# Antibody substitutions at the surface of a HicA toxin

The surface this antibody Fv covers is built from helices, loops and strands, with aromatic side chains lying among polar and charged ones. It belongs to a HicA family toxin from a type II toxin-antitoxin system of Haloferacales.

Target sequence: MSGPPRDFSGREIVSVLSSFGYRKDRQRGSHAIMKYTNPDTNEVRTVTVPLHDRVKIGTLQSIAEQCGADDFDAWCRWIDEHR

Starting antibody: VH: QVQLPESGPRLVKPSETLSLTCSVSGESISRSIALWTWIRQHPGKGLEWIGNIAYTGHPKYSPSLKTRLTISIDTSKNQFYLRLNSATAADTAVYYCARLPFELPFGIFIPTHMDVWGQGTTVTVSS VL: DIVMTQSPLSLPVTPGEPASISCRSSQSLVNAYGKNNLDWYLQKPGQSPQLLIYLATTRASGVPDRFSGSGSGTYFTLKISRVEAEDVGVYYCMQSRRLRITFGQGTKVEIK

Predicted structure:
């Protein structure tokens, strides 16, 4: 039995993050640097997203960790439901 | 207590731009984890989602309206706006603003439910 | 976009009797945590919509327990165990599984 889809592009990830209040802070080559500032605590979260057409699974796990996710499958379902 | 009064002209001529303001009181848009939402209701008809906007200025639009539609936000005025170009009689409706909060479990964002609605403002498009 | 279909569209009721409204979605409304992003709203005559039920089954604060929501996935039901005169209005289901929100067509409940 397979889990949630894991075939995401970098642009799909950036789109979902932007929809939920991340800002594109800058782009370094083929990587987007995304920032989220928690409005209650002022904590800043920085997430680096490679803009490949298909992001490798190890990189997806790293992006999810940078987002603060502790459940990679739930993070993948979240990306999938909002892409 | 959060309130979302809508304001703007009640009569718009065909081909002109329909412009509305939602003024948020009781909380700061810049400190809220929510989407700020526009909904309309044609006479005798159901609710139609128009679009929403995050506090960062990132909007989402109804596909049927997106070529004419701009939603924007001014966090310093604690307001968000609706601009619908090239108005026609088909745009006659009651326009509502509403708040759609997120929950923030474990690094993801889950939309919840529209918990606060404005009182609505009627806009008529006619000559 | 997720299409939301309500049935019936018109529901004349006798006070004191039960009422039931169904809502079907074109796609599953189960979110990343396994909960259903399905709300029910009531618009009483001349008023803004008000939240009744969220996450398919949870009553909003102040909503009487004669209102109940059930269902999962693509099929949902709102029930009123004993209709009262104040329950007249138009009932809408709404999905927020996608940020492009969609509503059902509405069900007009009125006293016959």
């Amino acid at each position: 039995m397979s889990g949630p889809p894991r075939d995401f592009s970098g642009r799909e990830i950036v789109s979902v993050l932007s929809s939920f209040g991340y800002r594109k802070d800058r782009q370094r080559g083929s990587h987007a640097i995304m920032k989220y500032t928690n409005p209650d605590t002022n904590e800043v979260r920085t997430v680096t997203v490679p803009l490949h057409d298909r992001v490798k699974i190890g990189t997806l796990q790293s992006i999810a960790e940078q987002c603060g996710a502790d459940d990679f499958d739930a993070w993948c379902r979240w990306i999938d439901e909002h892409r | 207590q959060v309130q979302l009064p809508e304001s703007g002209p009640r009569l718009v001529k065909p081909s002109e731009t329909l412009s509305l303001t939602c003024s948020v009181s009781g909380e700061s848009i810049s400190r809220s984890i929510a989407l700020w939402t526009w909904i309309r209701q044609h006479p005798g008809k159901g609710l139609e989602w128009i679009g929403n906007i995050a506090y960062t200025g990132h909007p989402k639009y109804s596909p049927s309206l997106k070529t004419r539609l701009t939603i924007s936000i001014d966090t310093s005025k604690n307001q968000f706006y609706l601009r619908l170009n090239s108005a026609t009689a088909a745009d006659t409706a009651v326009y509502y603003c509403a708040r759609l909060p997120f929950e923030l479990p474990f690094g993801i964002f889950i939309p919840t439910h529209m918990d606060v609605w404005g009182q609505g403002t009627t806009v008529t498009v006619s000559s | 976009d997720i299409v939301m279909t309500q049935s019936p569209l018109s529901l004349p009721v006798t006070p004191g009797e039960p009422a039931s409204i169904s809502c079907r979605s074109s796609q599953s409304l189960v979110n990343a945590y396994g909960k259903n992003n399905l709300d029910w709203y009531l618009q009483k005559p001349g008023q803004s919509p008000q939240l009744l039920i969220y996450l398919a089954t949870t009553r909003a604060s102040g909503v009487p327990d004669r209102f109940s929501g059930s269902g999962s996935g693509t099929y949902f039901t709102l029930k009123i165990s004993r209709v009262e005169a104040e329950d007249v209005g138009v009932y809408y289901c709404m999905q927020s599984r996608r940020l492009r929100i969609t509503f059902g067509q509405g069900t007009k409940v009125e006293i016959k």

Nothing here is measured: the structures are computed, and every binding outcome is inferred from them. Numbering runs sequentially along each chain. Each variant is compared with the working design, the best so far, which is initially the starting antibody.

## Heavy-chain Phe109→Ile

Can a branched side chain replace this CDR-H3 ring?

Prediction: The variant is predicted to bind more weakly and is set aside. Phenylalanine rests against target Phe20, Tyr22, Tyr36 and Trp78, and its backbone hydrogen-bonds to Trp78. Isoleucine may fit these aromatics less well, but the variant cannot be placed reliably, so its contacts are unknown.

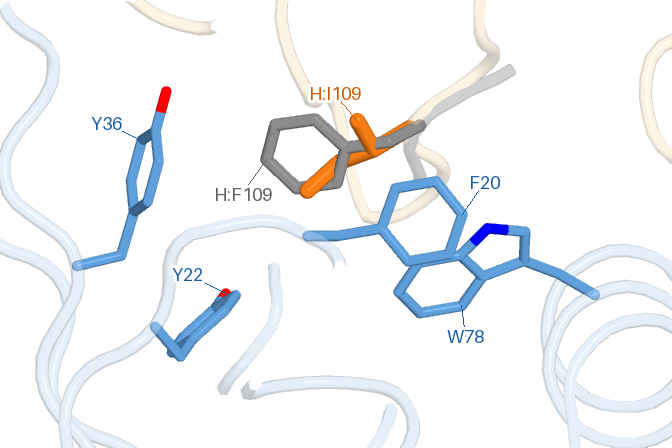
Heavy-chain Phe109→Ile, with the old side chain gray, the new one orange, and target Phe20, Tyr22, Tyr36 and Trp78 blue. Throughout, dashed lines are the polar contacts of just the one model drawn; the text goes by what most predictions agree on, which may be fewer bonds.

## Heavy-chain His113→Gly

What follows from removing a side chain late in CDR-H3?

Prediction: This variant is predicted to bind much more tightly and becomes the working design. Neither residue touches the target consistently, and heavy-chain Pro111 loses contact with target Phe20 and His82. The contacts do not explain the gain; glycine may let the loop settle differently.

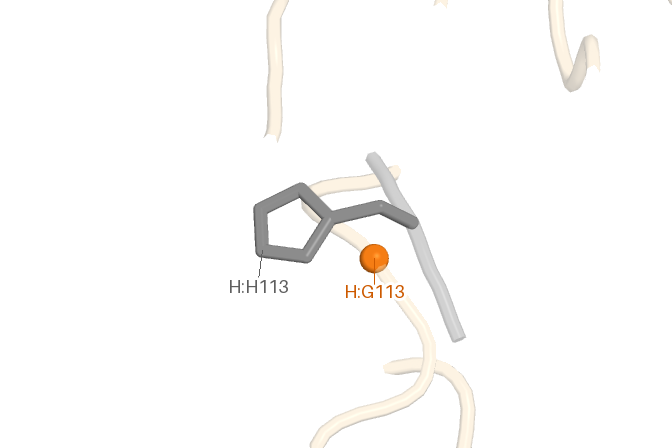
Heavy-chain His113→Gly, with no target residue near enough to draw.

## Heavy-chain Pro105→Ile

How does CDR-H3 respond to exchanging a proline?

Prediction: With isoleucine, the antibody is predicted to bind more tightly, and the substitution is kept. Neither residue makes lasting target contact. Elsewhere, heavy-chain Leu104 meets target Tyr36 and heavy-chain Tyr55 hydrogen-bonds to the target Gly21 backbone, while light-chain Arg98 loses its bond to the target Glu81 backbone. Releasing proline's constraint may reposition neighbouring residues.

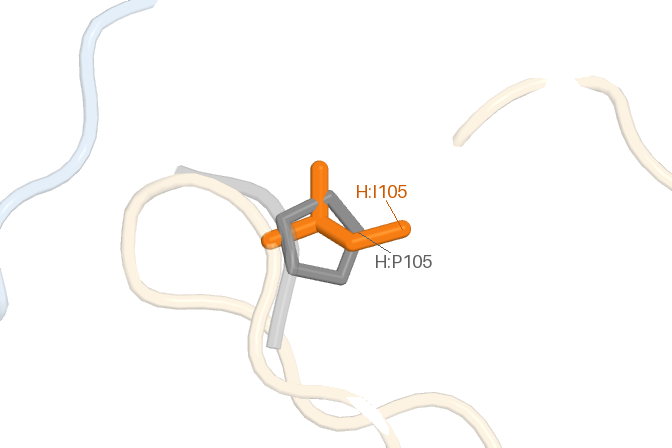
Heavy-chain Pro105→Ile, with no target residue in drawing range.

## Heavy-chain Phe109→Tyr

What does adding a hydroxyl to the ring do?

Prediction: The variant is predicted to bind much more weakly, so phenylalanine stays. Tyrosine retains the contacts with target Phe20, Tyr22, Tyr36 and Trp78, including the backbone hydrogen bond. These offer no explanation, though burying a polar hydroxyl could be costly.

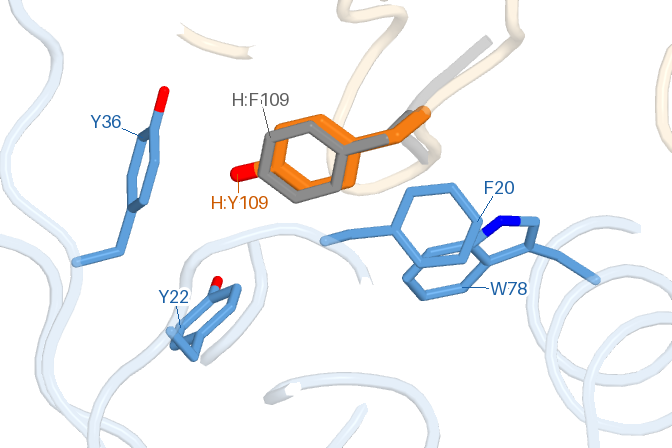
Heavy-chain Phe109→Tyr among target Phe20, Tyr22, Tyr36 and Trp78.

## Light-chain Ala32→Gly

What happens when CDR-L1 sheds a methyl group?

Prediction: The glycine variant is predicted to bind more weakly and is dropped. Alanine lies against target Arg77 and Trp78, with backbone hydrogen bonds to Arg77 and Glu81. Glycine only grazes this helix, perhaps because it is smaller and more mobile. Heavy-chain Arg31 also loses its hydrogen bond to target Pro39.

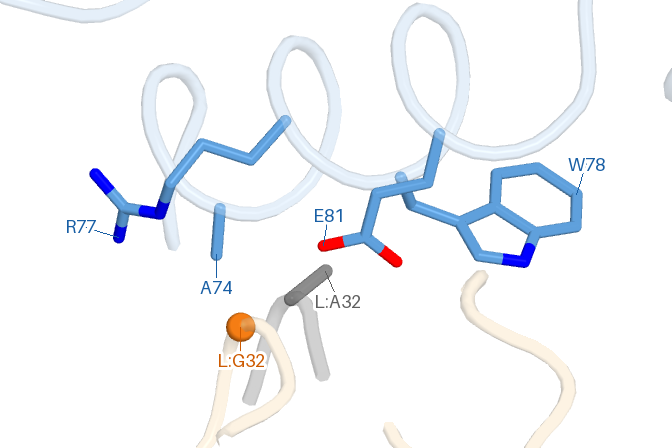
Light-chain Ala32→Gly beside target Ala74, Arg77, Trp78 and Glu81.

## Heavy-chain Phe106→Lys

How does a positive charge fare here in CDR-H3?

Prediction: Predicted binding is about the same, and the working design stands. Lysine keeps phenylalanine's contact with target Asp70 and adds a salt bridge. Lost packing, of heavy-chain Arg31 against target Pro39 and heavy-chain Thr56 against target Gly21, may offset that attraction.

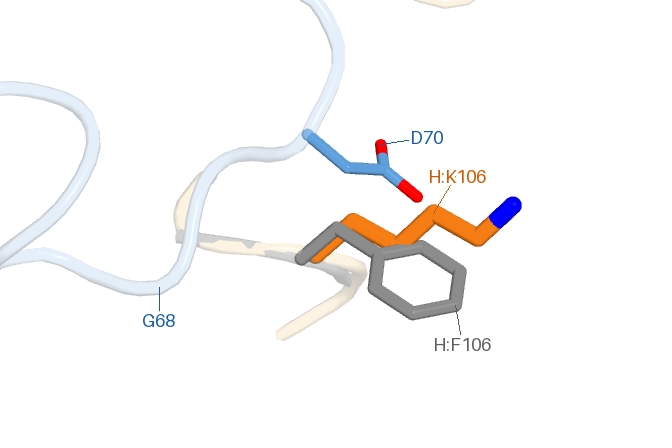
Heavy-chain Phe106→Lys near target Gly68 and Asp70.

## Heavy-chain Ile108→Leu/Phe109→Tyr and light-chain Leu99→Glu

What comes of changing both CDR3 loops together?

Prediction: The combination is predicted to bind much more weakly and is discarded. Beforehand, heavy-chain Ile108 touches target Ala74, Trp75 and Trp78, heavy-chain Phe109 occupies the aromatic cluster, and light-chain Leu99 meets target Phe20 and His82. Afterwards, no dependable arrangement emerges. Tyrosine, unfavorable alone, is a plausible contributor, but the other effects cannot be separated.

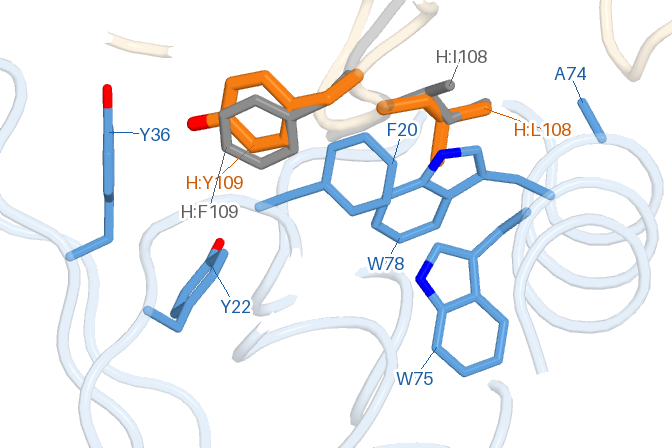
Heavy-chain Ile108→Leu/Phe109→Tyr with target Phe20, Tyr22, Tyr36, Ala74, Trp75 and Trp78.

## Heavy-chain Ser32→Gly/Phe106→Lys and light-chain Leu99→Pro

How does the lysine behave alongside a new glycine and proline?

Prediction: This combination is predicted to bind more tightly, and all three substitutions carry forward. Glycine brushes target Gly21 and Tyr36, where serine has no stable contact. Lysine forms a salt bridge with target Asp70, and proline keeps leucine's contact with target His82 but leaves Phe20.

Heavy-chain Leu35 and Ala54 now reach target Phe20, although heavy-chain Ile33 leaves target Tyr36, among other losses. Since lysine alone changes little, reshaped loops may be responsible, but no single substitution can be credited.

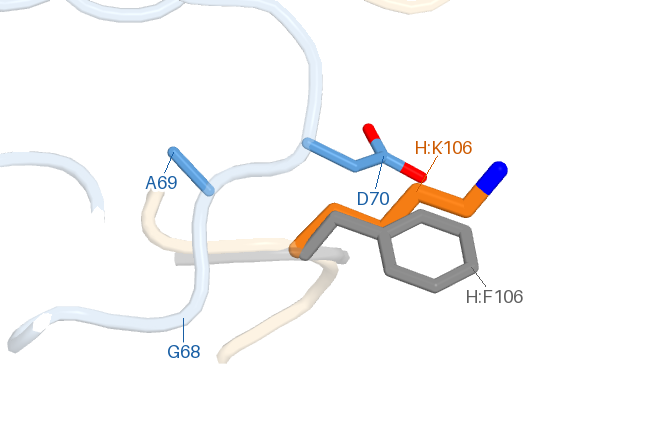
Heavy-chain Phe106→Lys with target Gly68, Ala69 and Asp70.

## Heavy-chain Phe109→Val

Does a compact hydrophobic side chain suit this position?

Prediction: Carrying valine, the antibody is predicted to bind much more weakly. Phenylalanine, which stays, now spans target Phe20, Gly21, Tyr22, Tyr36 and Trp78. Valine reaches only Phe20 and Trp78, suggesting that nonpolar character needs sufficient size to go with it.

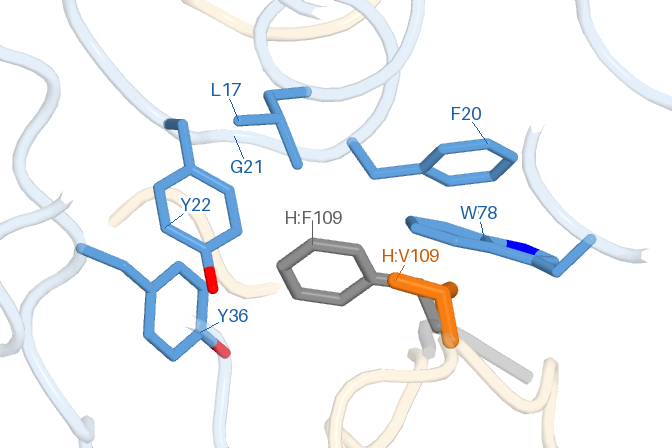
Heavy-chain Phe109→Val amid target Phe20, Gly21, Tyr22, Tyr36 and Trp78.

## Heavy-chain Phe109→Ser

What about a small polar residue?

Prediction: The serine variant is predicted to bind much more weakly and is not kept. It touches target Phe20 and Trp78 and makes a backbone hydrogen bond to Trp78, but gives up Gly21, Tyr22 and Tyr36. That bond apparently cannot replace the ring's broad packing.

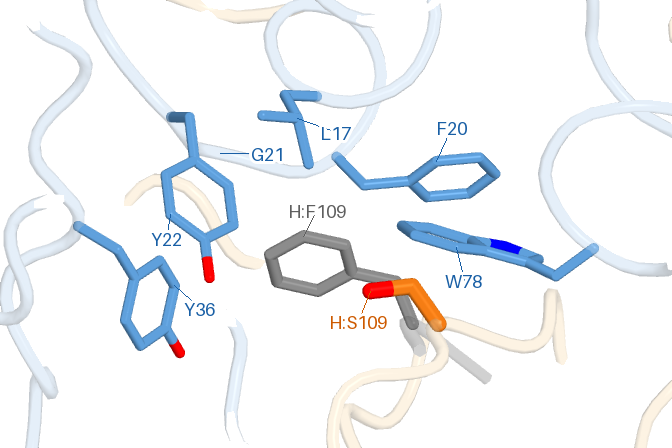
Heavy-chain Phe109→Ser amid target Phe20, Gly21, Tyr22, Tyr36 and Trp78.

## Heavy-chain His58→Tyr

What does a larger ring do in CDR-H2?

Prediction: The two designs are predicted to bind about equally, so histidine remains. Both rings lie against target Ser15, Ser18 and Ser19, suggesting that this helix face accommodates either polar aromatic.

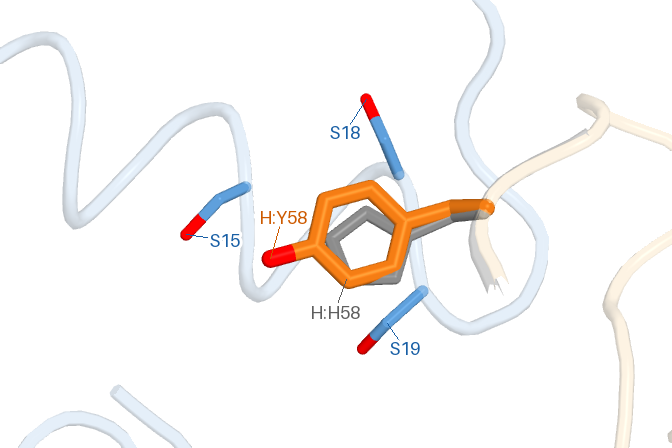
Heavy-chain His58→Tyr beside target Ser15, Ser18 and Ser19.

## Heavy-chain Thr56→Gln

How does a longer polar side chain compare?

Prediction: The variant is predicted to bind more weakly, and threonine is retained. Both residues touch target Arg23, but only threonine hydrogen-bonds to the target Ser18 backbone. Glutamine may be too long for that geometry. Neighbouring CDR-H2 residues also lose packing, though heavy-chain His58 gains a backbone hydrogen bond with target Ser18.

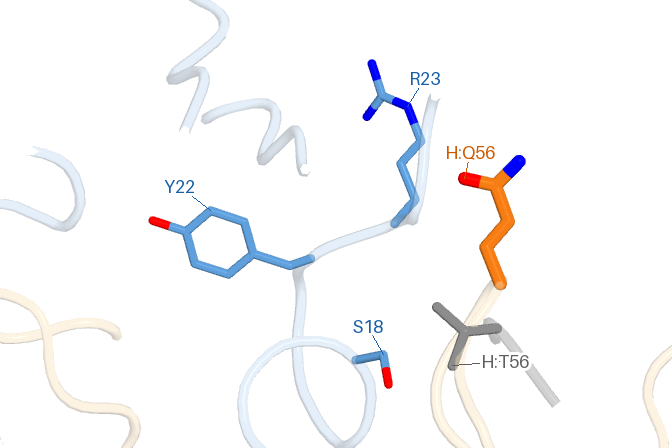
Heavy-chain Thr56→Gln near target Ser18, Tyr22 and Arg23.

## Heavy-chain Lys106→Glu

What follows from reversing this charge?

Prediction: Predicted binding is essentially unchanged, and lysine stays. The salt bridge with target Asp70 gives way to neighbouring negative charges, while light-chain Ala32 gains contact with target Arg77 and Trp78. Phenylalanine, lysine and glutamate all appear tolerated, perhaps because water screens charges here.

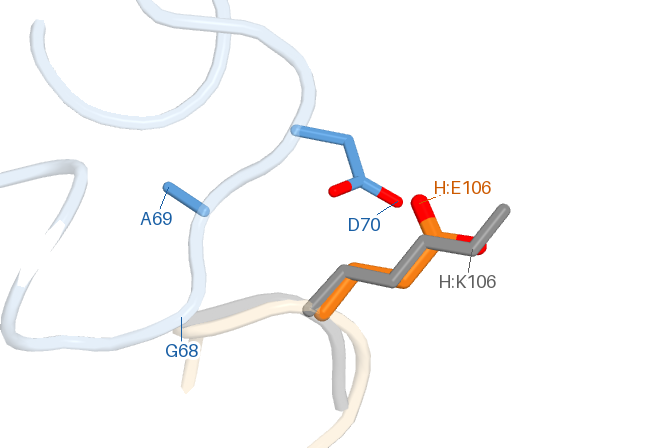
Heavy-chain Lys106→Glu near target Gly68, Ala69 and Asp70.

## Light-chain Tyr33→Gly

What happens without this CDR-L1 ring?

Prediction: The variant is predicted to bind about as tightly and is not adopted. Tyrosine's contact with target Ala74 disappears. In possible compensation, light-chain Ala32 settles against target Arg77 and Trp78 and hydrogen-bonds through its backbone to target Glu81.

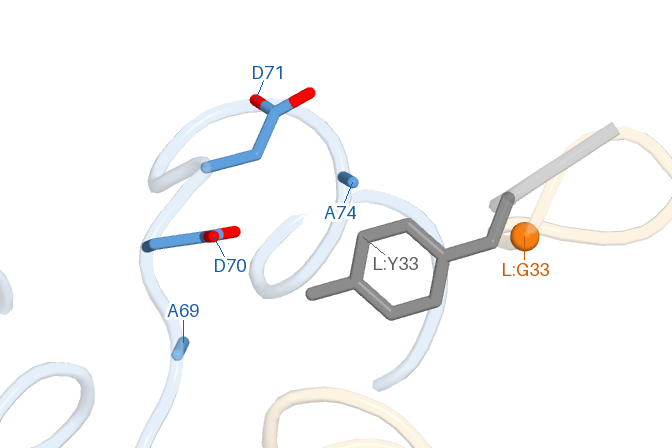
Light-chain Tyr33→Gly with target Ala69, Asp70, Asp71 and Ala74.

## Heavy-chain Phe109→Tyr in the updated design

How does tyrosine fare now that its surroundings have changed?

Prediction: This variant is predicted to bind more weakly, leaving phenylalanine in place. Tyrosine keeps target Phe20, Gly21, Tyr22 and Trp78 but loses Tyr36, consistent with an awkward fit for the hydroxyl. A new salt bridge between heavy-chain Arg31 and target Asp40 apparently does not compensate.

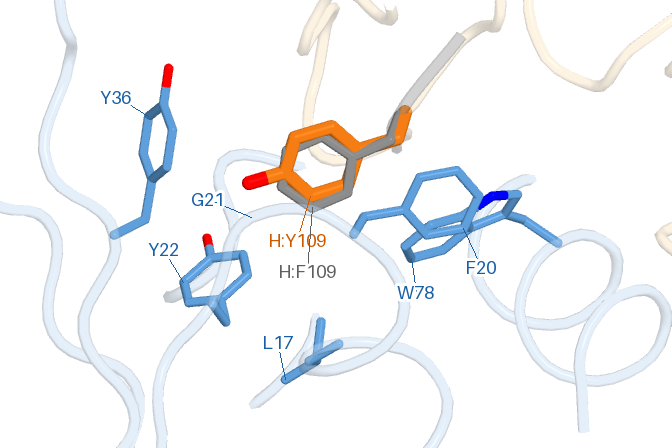
Heavy-chain Phe109→Tyr among target Phe20, Gly21, Tyr22, Tyr36 and Trp78.

## Light-chain Tyr33→Ser

Can a small hydroxyl-bearing residue stand in for tyrosine?

Prediction: Little changes in predicted binding, and the working design stands. Like glycine, serine loses target Ala74 while light-chain Ala32 gains target Arg77 and Trp78. The ring therefore seems dispensable.

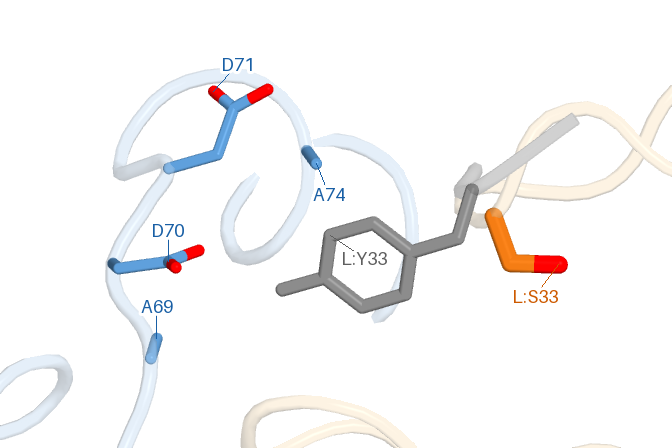
Light-chain Tyr33→Ser with target Ala69, Asp70, Asp71 and Ala74.

## Heavy-chain Arg31→Lys/Gly32→Pro/Tyr55→Gln

What results from altering CDR-H1 and CDR-H2 together?

Prediction: Binding is predicted to stay about level, and none of these substitutions is kept. Lysine loses arginine's hydrogen bond to the target Pro39 backbone. Proline presses against target Gly21 and Tyr36, which glycine only skims. Glutamine hydrogen-bonds to the target backbone at Phe20, whereas tyrosine uses Gly21. Gains and losses may cancel.

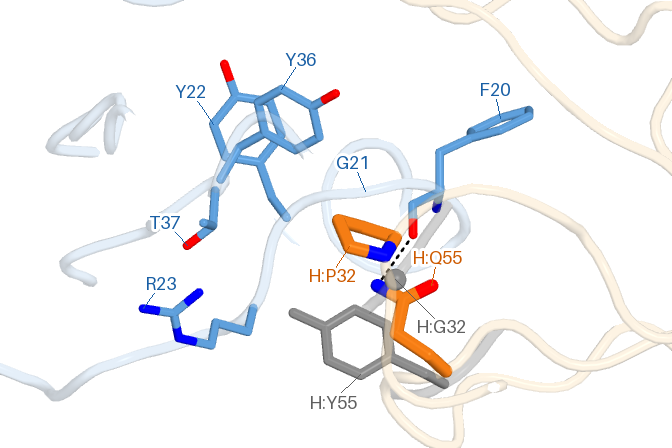
Heavy-chain Gly32→Pro/Tyr55→Gln near target Phe20, Gly21, Tyr22 and Tyr36.

## The final design

The best design combines heavy-chain Ser32→Gly/Pro105→Ile/Phe106→Lys/His113→Gly with light-chain Leu99→Pro. It is predicted to bind much more tightly than the starting antibody, and its interface is modelled with confidence.

Final antibody: VH: QVQLPESGPRLVKPSETLSLTCSVSGESISRGIALWTWIRQHPGKGLEWIGNIAYTGHPKYSPSLKTRLTISIDTSKNQFYLRLNSATAADTAVYYCARLPFELIKGIFIPTGMDVWGQGTTVTVSS VL: DIVMTQSPLSLPVTPGEPASISCRSSQSLVNAYGKNNLDWYLQKPGQSPQLLIYLATTRASGVPDRFSGSGSGTYFTLKISRVEAEDVGVYYCMQSRRPRITFGQGTKVEIK

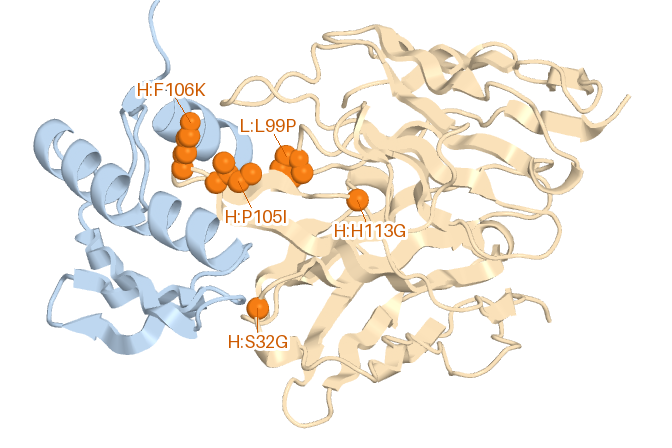
The final complex, with the target pale blue, the antibody pale orange, and side chains that differ from the start as orange spheres.

## What this target wants from a binder

Above all, the predictions favor phenylalanine at heavy-chain 109, where a large, flat, nonpolar ring spans target Phe20, Gly21, Tyr22, Tyr36 and Trp78. They also prefer short, hydrogen-bonding threonine to glutamine at heavy-chain 56, and alanine to glycine at light-chain 32. Heavy-chain Phe102 and Ile108 add hydrophobic packing, and light-chain Arg97 pairs with target Glu81, though none is tested alone.

Loop shape appears to matter too. The predictions favor glycine at heavy-chain 113 and isoleucine at 105, although neither steadily touches the target. Heavy-chain Gly32 and Lys106 with light-chain Pro99 are favored as a set.

Heavy-chain 58 and 106 and light-chain 33 tolerate the replacements tried, and a salt bridge to target Asp70 brings no predicted gain by itself. What the predictions most consistently disfavor is removing the ring at heavy-chain 109 or adding a hydroxyl to it.